# Reading a nanobody interface, one change at a time

The target is the DNA topology modulation protein FlaR from Virgibacillus necropolis.

Target sequence: MKPKKIHIIGSVGSGKTTFARRLSKKMNIAHYELDNVVWNRRENEDVHDVKRSSQERDEYFFKIVNVDAWIVEGVHSVDWVIKSFERADVIIFLDINYFIRIYRIIRRFLLQKLGREKVNYVPSFKIFWKMFKWNRLFEKEKSEILKKIYTYNSNLVILSDNKAVENYIEGIRWQ

Starting nanobody, which is the first template, numbered sequentially along the chain: EVQLVESGGGLVQAGGSLRLSCVASGIDVEGYNIAWYRQPPGNERDWVATIVLDLEFYADSVKGRFTVSRDNAKNTLYLQMNSLEPEDTATYYCWDPFHYIWGQGTLVTVSS

Structures and outcomes here are all computed, not measured: each label sums up a model's view of the interface, not a lab result.

## Y100I

What does Y to I at position 100 do to the strength of the complex?

Prediction: nothing notable. The template stays as it is.

Position 100 is in CDR3 of the nanobody. In the template, Y100 packs against the target's P3 and hydrogen-bonds to its Y168. I100 cannot make that hydrogen bond, and it only grazes the target's M1. L53, in CDR2, also loses its packing on K142. Losing this much contact at no predicted cost suggests that Y100 was contributing little in this arrangement.

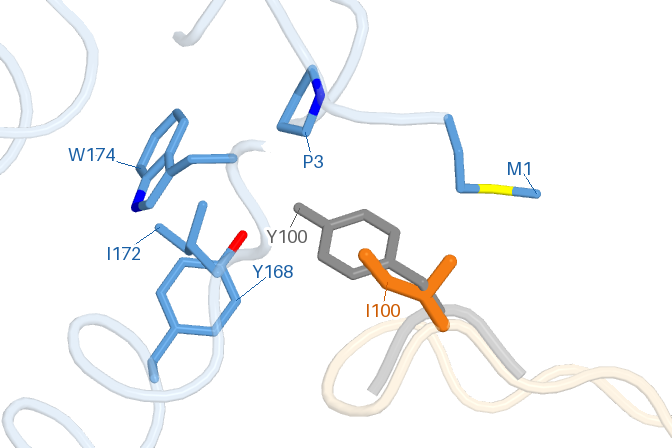
Close-up of Y100I, with the old side chain in gray, the new one in orange and target residues M1, P3, Y168, I172 and W174 in blue. The close-ups each come from a single predicted structure, whose polar contacts are dashed; the text follows the consensus of the predictions, so the two can differ.

## P97R

What's the binding verdict on P to R at position 97?

Prediction: unfavorable, with much weaker binding. The template keeps its proline.

P97 is also in CDR3, where it packs on two nonpolar target residues, L156 and V157. For the mutant, the model settles on no placement it can trust, so there are no new contacts to read. A likely reason for the large drop is that arginine puts a long, charged side chain where a compact, nonpolar one had greasy neighbors.

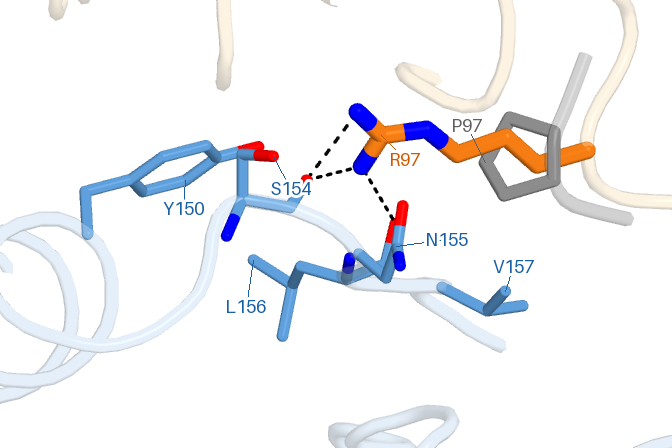
Close-up of P97R, with target residues Y150, S154, N155, L156 and V157.

## F98A

Describe the binding consequence of F to A at position 98.

Prediction: improvement. The mutant becomes the new template, so A98 is carried forward.

F98, next along CDR3, packs on the target's L159, N167 and Y168. A98 makes only light contact with V157, I158, L159 and Y168, so the gain does not come from the new side chain's own grip. Other contacts shift too. N33 in CDR1 now packs on I158 and hydrogen-bonds to its backbone, while Y100 leaves P3 and packs on Y168. Y37, a framework residue, loses its hydrogen bond to S154. One reading is that removing the bulky ring lets the neighboring residues settle better against the target.

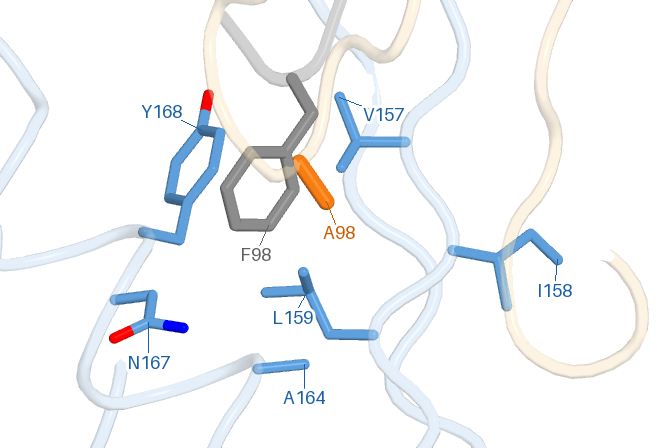
Close-up of F98A, with target residues V157, I158, L159, A164, N167 and Y168.

## Y100V

Can I order Y to V at position 100 without worrying about losing binding?

Prediction: yes, binding should hold steady. It doesn't improve either, so Y100 stays in the template.

With A98 in place, Y100 has a fuller set of contacts than before. It packs on the target's Y168, G171 and I172, and its side chain hydrogen-bonds to the backbone of Y168 and I172. V100 still packs on Y168 and G171, swaps I172 for Q175, and makes a hydrogen bond to Q175 through its own backbone. The retained nonpolar packing may offset what the tyrosine's hydroxyl provided.

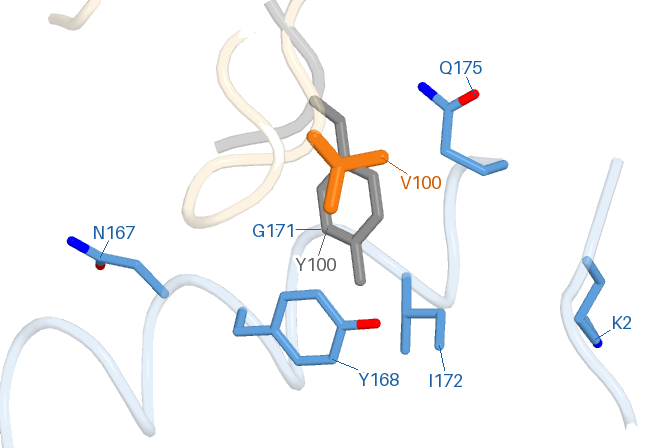
Close-up of Y100V, with target residues K2, N167, Y168, G171, I172 and Q175.

## L53I

Briefly: L to I at position 53 and binding?

Prediction: no effect. The template keeps L53.

L53 is in CDR2 and packs on the target's F99, K142 and L146. I53 holds on to K142 alone. Leucine and isoleucine are equally greasy and the same size, differing only in where they branch, so a small difference is unsurprising. The lost contacts with F99 and L146 appear to matter little.

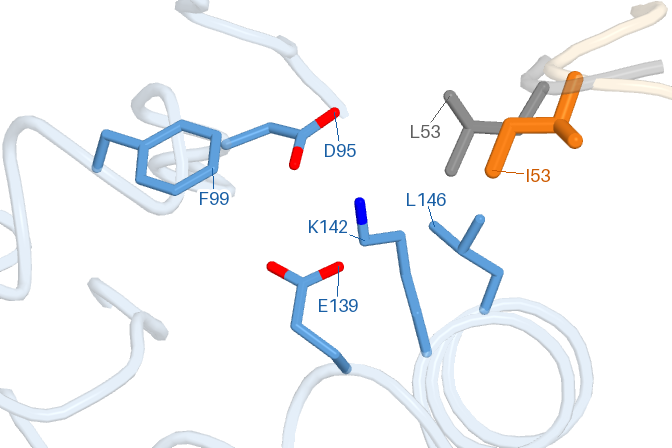
Close-up of L53I, with target residues D95, F99, E139, K142 and L146.

## Y100E

Would the Y to E variant at position 100 be preferred over the template for engaging the target?

Prediction: no, the template binds better. Y100 stays.

The change puts a negative charge where an aromatic ring had been. E100 finds an opposite charge, forming a salt bridge with the target's R173 and packing against it. In exchange, the packing on Y168, G171 and I172 disappears, along with both hydrogen bonds to the target's backbone. The predicted loss suggests that one salt bridge does not pay for the nonpolar surface given up.

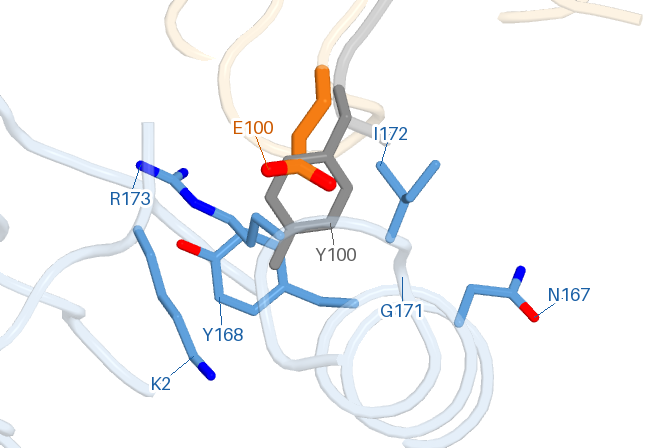
Close-up of Y100E, with target residues K2, N167, Y168, G171, I172 and R173.

## L55F

What does L to F at position 55 do to the strength of the complex?

Prediction: nothing notable. L55 remains in the template.

L55, in CDR2, packs on the target's S143 and L146. The larger, aromatic F55 keeps S143 but loses L146, so added size brings no added contact here. The contacts alone don't say whether the loss of L146 is unimportant or is offset by something else.

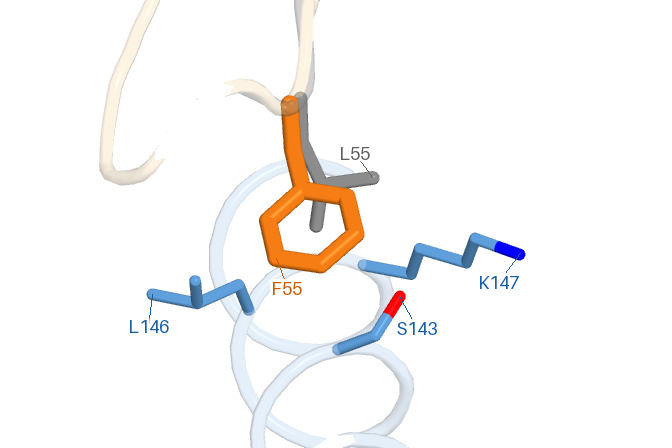
Close-up of L55F, with target residues S143, L146 and K147.

## L55I

What's the binding verdict on L to I at position 55?

Prediction: indifferent, with no real change. The template is not replaced.

I55 ends up with the same contacts as F55 did: S143 is kept and L146 is lost. Two quite different nonpolar side chains, one aromatic and one branched, give the same result. This suggests that position 55 is not demanding about shape, as long as the side chain is greasy.

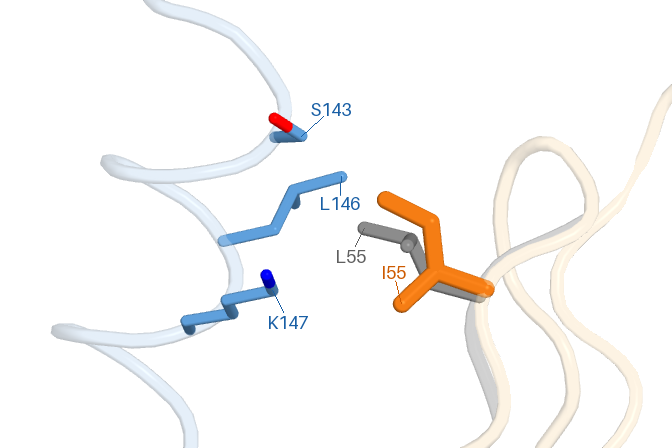
Close-up of L55I, with target residues S143, L146 and K147.

## Y100F

Describe the binding consequence of Y to F at position 100.

Prediction: improvement. The mutant becomes the new template, which now carries both A98 and F100.

Phenylalanine is tyrosine without the hydroxyl. F100 therefore gives up the hydrogen bonds to the backbone of the target's Y168 and I172, but it still packs on Y168, G171 and I172, and adds Q175. A fair inference is that this patch rewards a greasy aromatic ring more than it rewards the polar hydroxyl group.

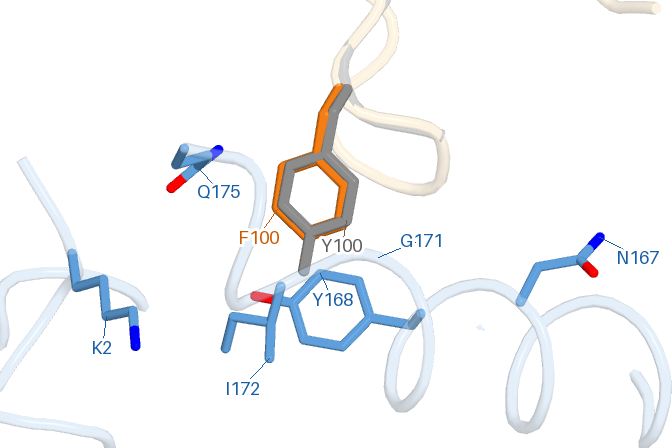
Close-up of Y100F, with target residues K2, N167, Y168, G171, I172 and Q175.

## G31K

Can I order G to K at position 31 without worrying about losing binding?

Prediction: yes, binding should hold steady. With no gain, the template keeps G31.

G31 is in CDR1 and has no side chain, but its backbone hydrogen-bonds to the target's S160. In the mutant that bond is gone, and K31 only brushes I158 and S160. Lysine's long, charged side chain finds no partner on the target, and the missing hydrogen bond seems to carry little weight.

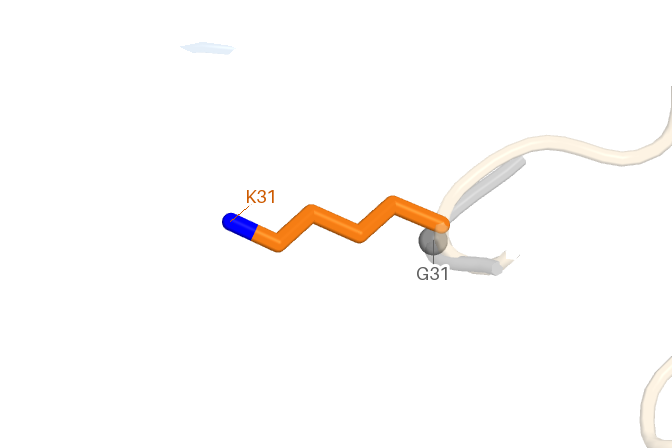
Close-up of G31K, where no target residue is close enough to be drawn.

## L53I, with A98 and F100 in place

Briefly: L to I at position 53, on the updated template, and binding?

Prediction: no effect. L53 stays.

On this template, L53 packs on the target's K142 and L146. I53 again keeps K142 and loses L146. The result matches the one seen before F100 was introduced, so the tolerance at position 53 does not seem to depend on which residue sits at position 100.

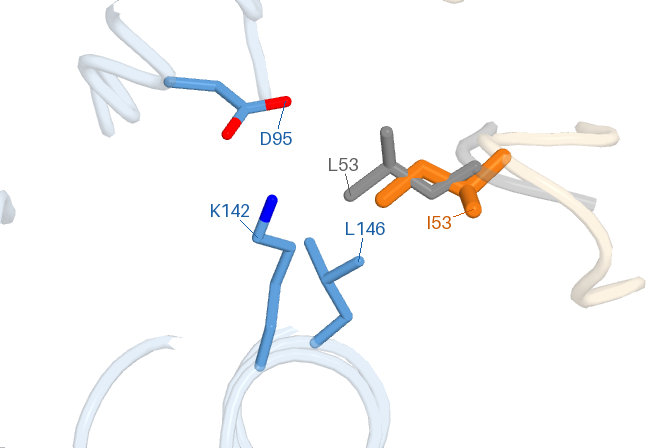
Close-up of L53I, with target residues D95, K142 and L146.

## A98I

Would the A to I variant at position 98 be preferred over the template for engaging the target?

Prediction: no; neither binds better. A98 is kept.

A98 touches the target only lightly. I98 does visibly more, packing on L159 and A164, while its neighbor H99 gains a hydrogen bond to N167. These extra contacts bring no predicted gain, and the contacts don't explain why. The result does show that position 98 can hold more than an alanine without a predicted penalty.

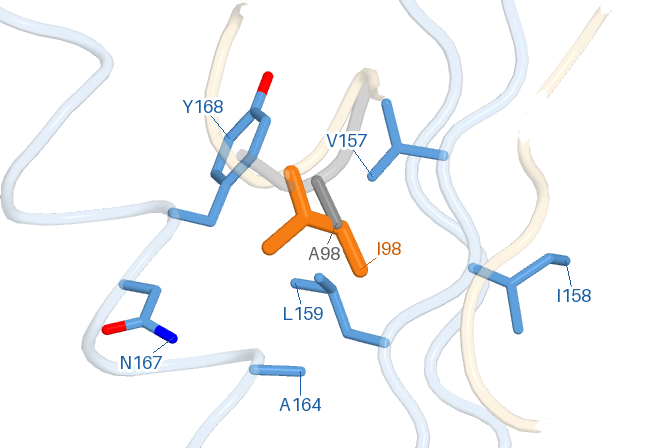
Close-up of A98I, with target residues V157, I158, L159, A164, N167 and Y168.

## T50V

What does T to V at position 50 do to the strength of the complex?

Prediction: nothing notable. The template keeps T50.

T50 is in CDR2 and packs on the target's Y150, and V50 does the same. The two side chains are nearly the same size, with valine replacing threonine's hydroxyl with a methyl group. That hydroxyl makes no listed bond to the target, so little is lost or gained.

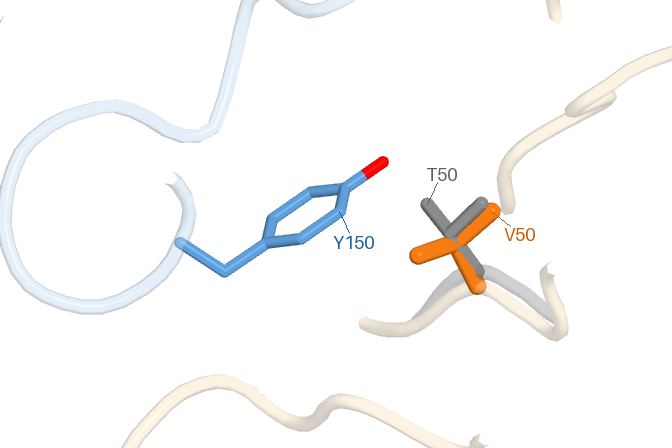
Close-up of T50V, with target residue Y150.

## F57H

What's the binding verdict on F to H at position 57?

Prediction: unfavorable, with much weaker binding. F57 stays in the template.

F57, in CDR2, packs on the target's L146, K147 and Y150. H57 keeps K147 and Y150 but loses L146, and the binder's L55 lets go of L146 as well. Changes at L55 lost that same contact without a predicted cost, so the loss at position 57 itself looks more telling. Histidine is aromatic but smaller and more polar, which probably suits a greasy neighbor like L146 less well.

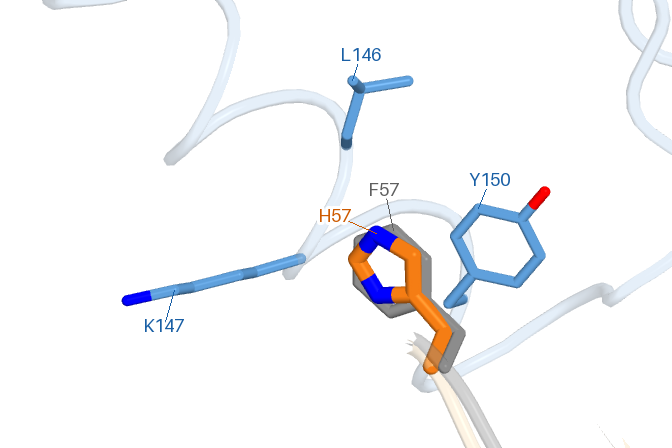
Close-up of F57H, with target residues L146, K147 and Y150.

## L55F, with A98 and F100 in place

Describe the binding consequence of L to F at position 55, on the updated template.

Prediction: none. L55 stays.

The contacts change as they did on the earlier template: F55 packs on S143 and no longer on L146. Position 55 again accepts a larger nonpolar side chain without rewarding it.

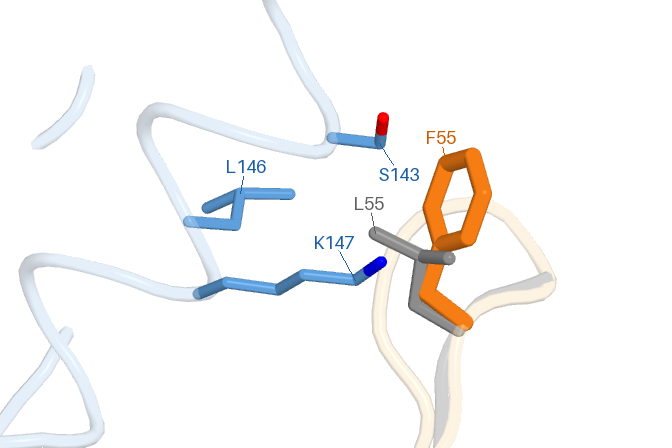
Close-up of L55F, with target residues S143, L146 and K147.

## L53T

Can I order L to T at position 53 without worrying about losing binding?

Prediction: yes, binding should hold steady. The template is unchanged.

Threonine is smaller and more polar than leucine. T53 loses the packing on L146 and only skims K142. Since even this loss makes no real difference, the side chain at position 53 probably contributes little to the predicted binding.

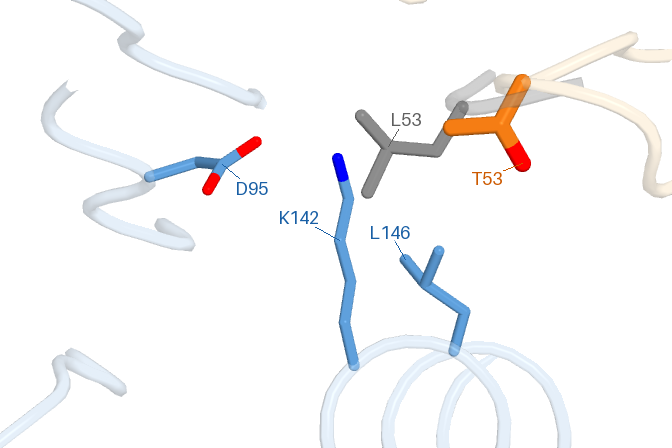
Close-up of L53T, with target residues D95, K142 and L146.

## The resulting design

The best design is the starting nanobody with two changes, F to A at position 98 and Y to F at position 100. It is predicted to bind better than the start, and the model is moderately confident in its interface.

Final sequence: EVQLVESGGGLVQAGGSLRLSCVASGIDVEGYNIAWYRQPPGNERDWVATIVLDLEFYADSVKGRFTVSRDNAKNTLYLQMNSLEPEDTATYYCWDPAHFIWGQGTLVTVSS

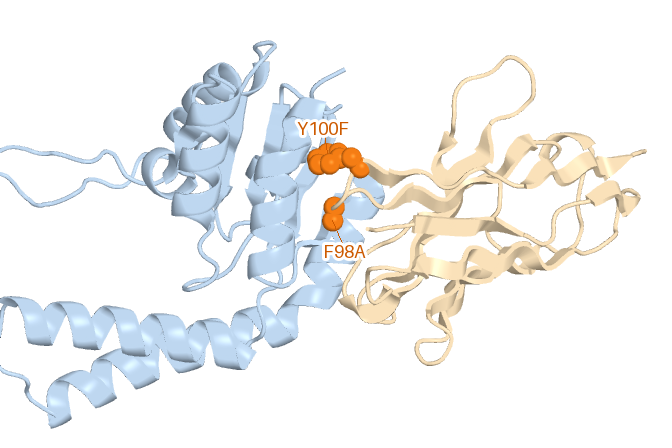
The whole final complex, with the target in pale blue, the binder in pale orange and the side chains that differ from the start as orange spheres.

## What this target wants from a binder

The predictions favor nonpolar side chains at a few key CDR positions. At position 100, they favor an aromatic, greasy phenylalanine against the target's Y168, G171, I172 and Q175. Valine merely matches tyrosine there, and glutamate is worse despite its salt bridge. At position 57, they favor keeping phenylalanine over the more polar histidine, next to L146, K147 and Y150. At position 97, they favor compact proline beside V157 and argue strongly against arginine.

Position 98 does better with alanine than with phenylalanine, and isoleucine does as well as alanine, so the caution there is about the large aromatic ring.

Other positions are forgiving. Position 53 accepts leucine, isoleucine or threonine, position 55 accepts leucine, isoleucine or phenylalanine, position 50 accepts threonine or valine, and position 31 accepts glycine or lysine. N33, W47 and V52 also touch the target in the final model, but no change was tried there, so their importance remains open.

The broader lesson is to weigh contacts rather than count them. The predictions favor protecting the greasy packing at positions 57, 97 and 100, and avoiding charge at 97 and 100, over chasing an extra hydrogen bond or salt bridge.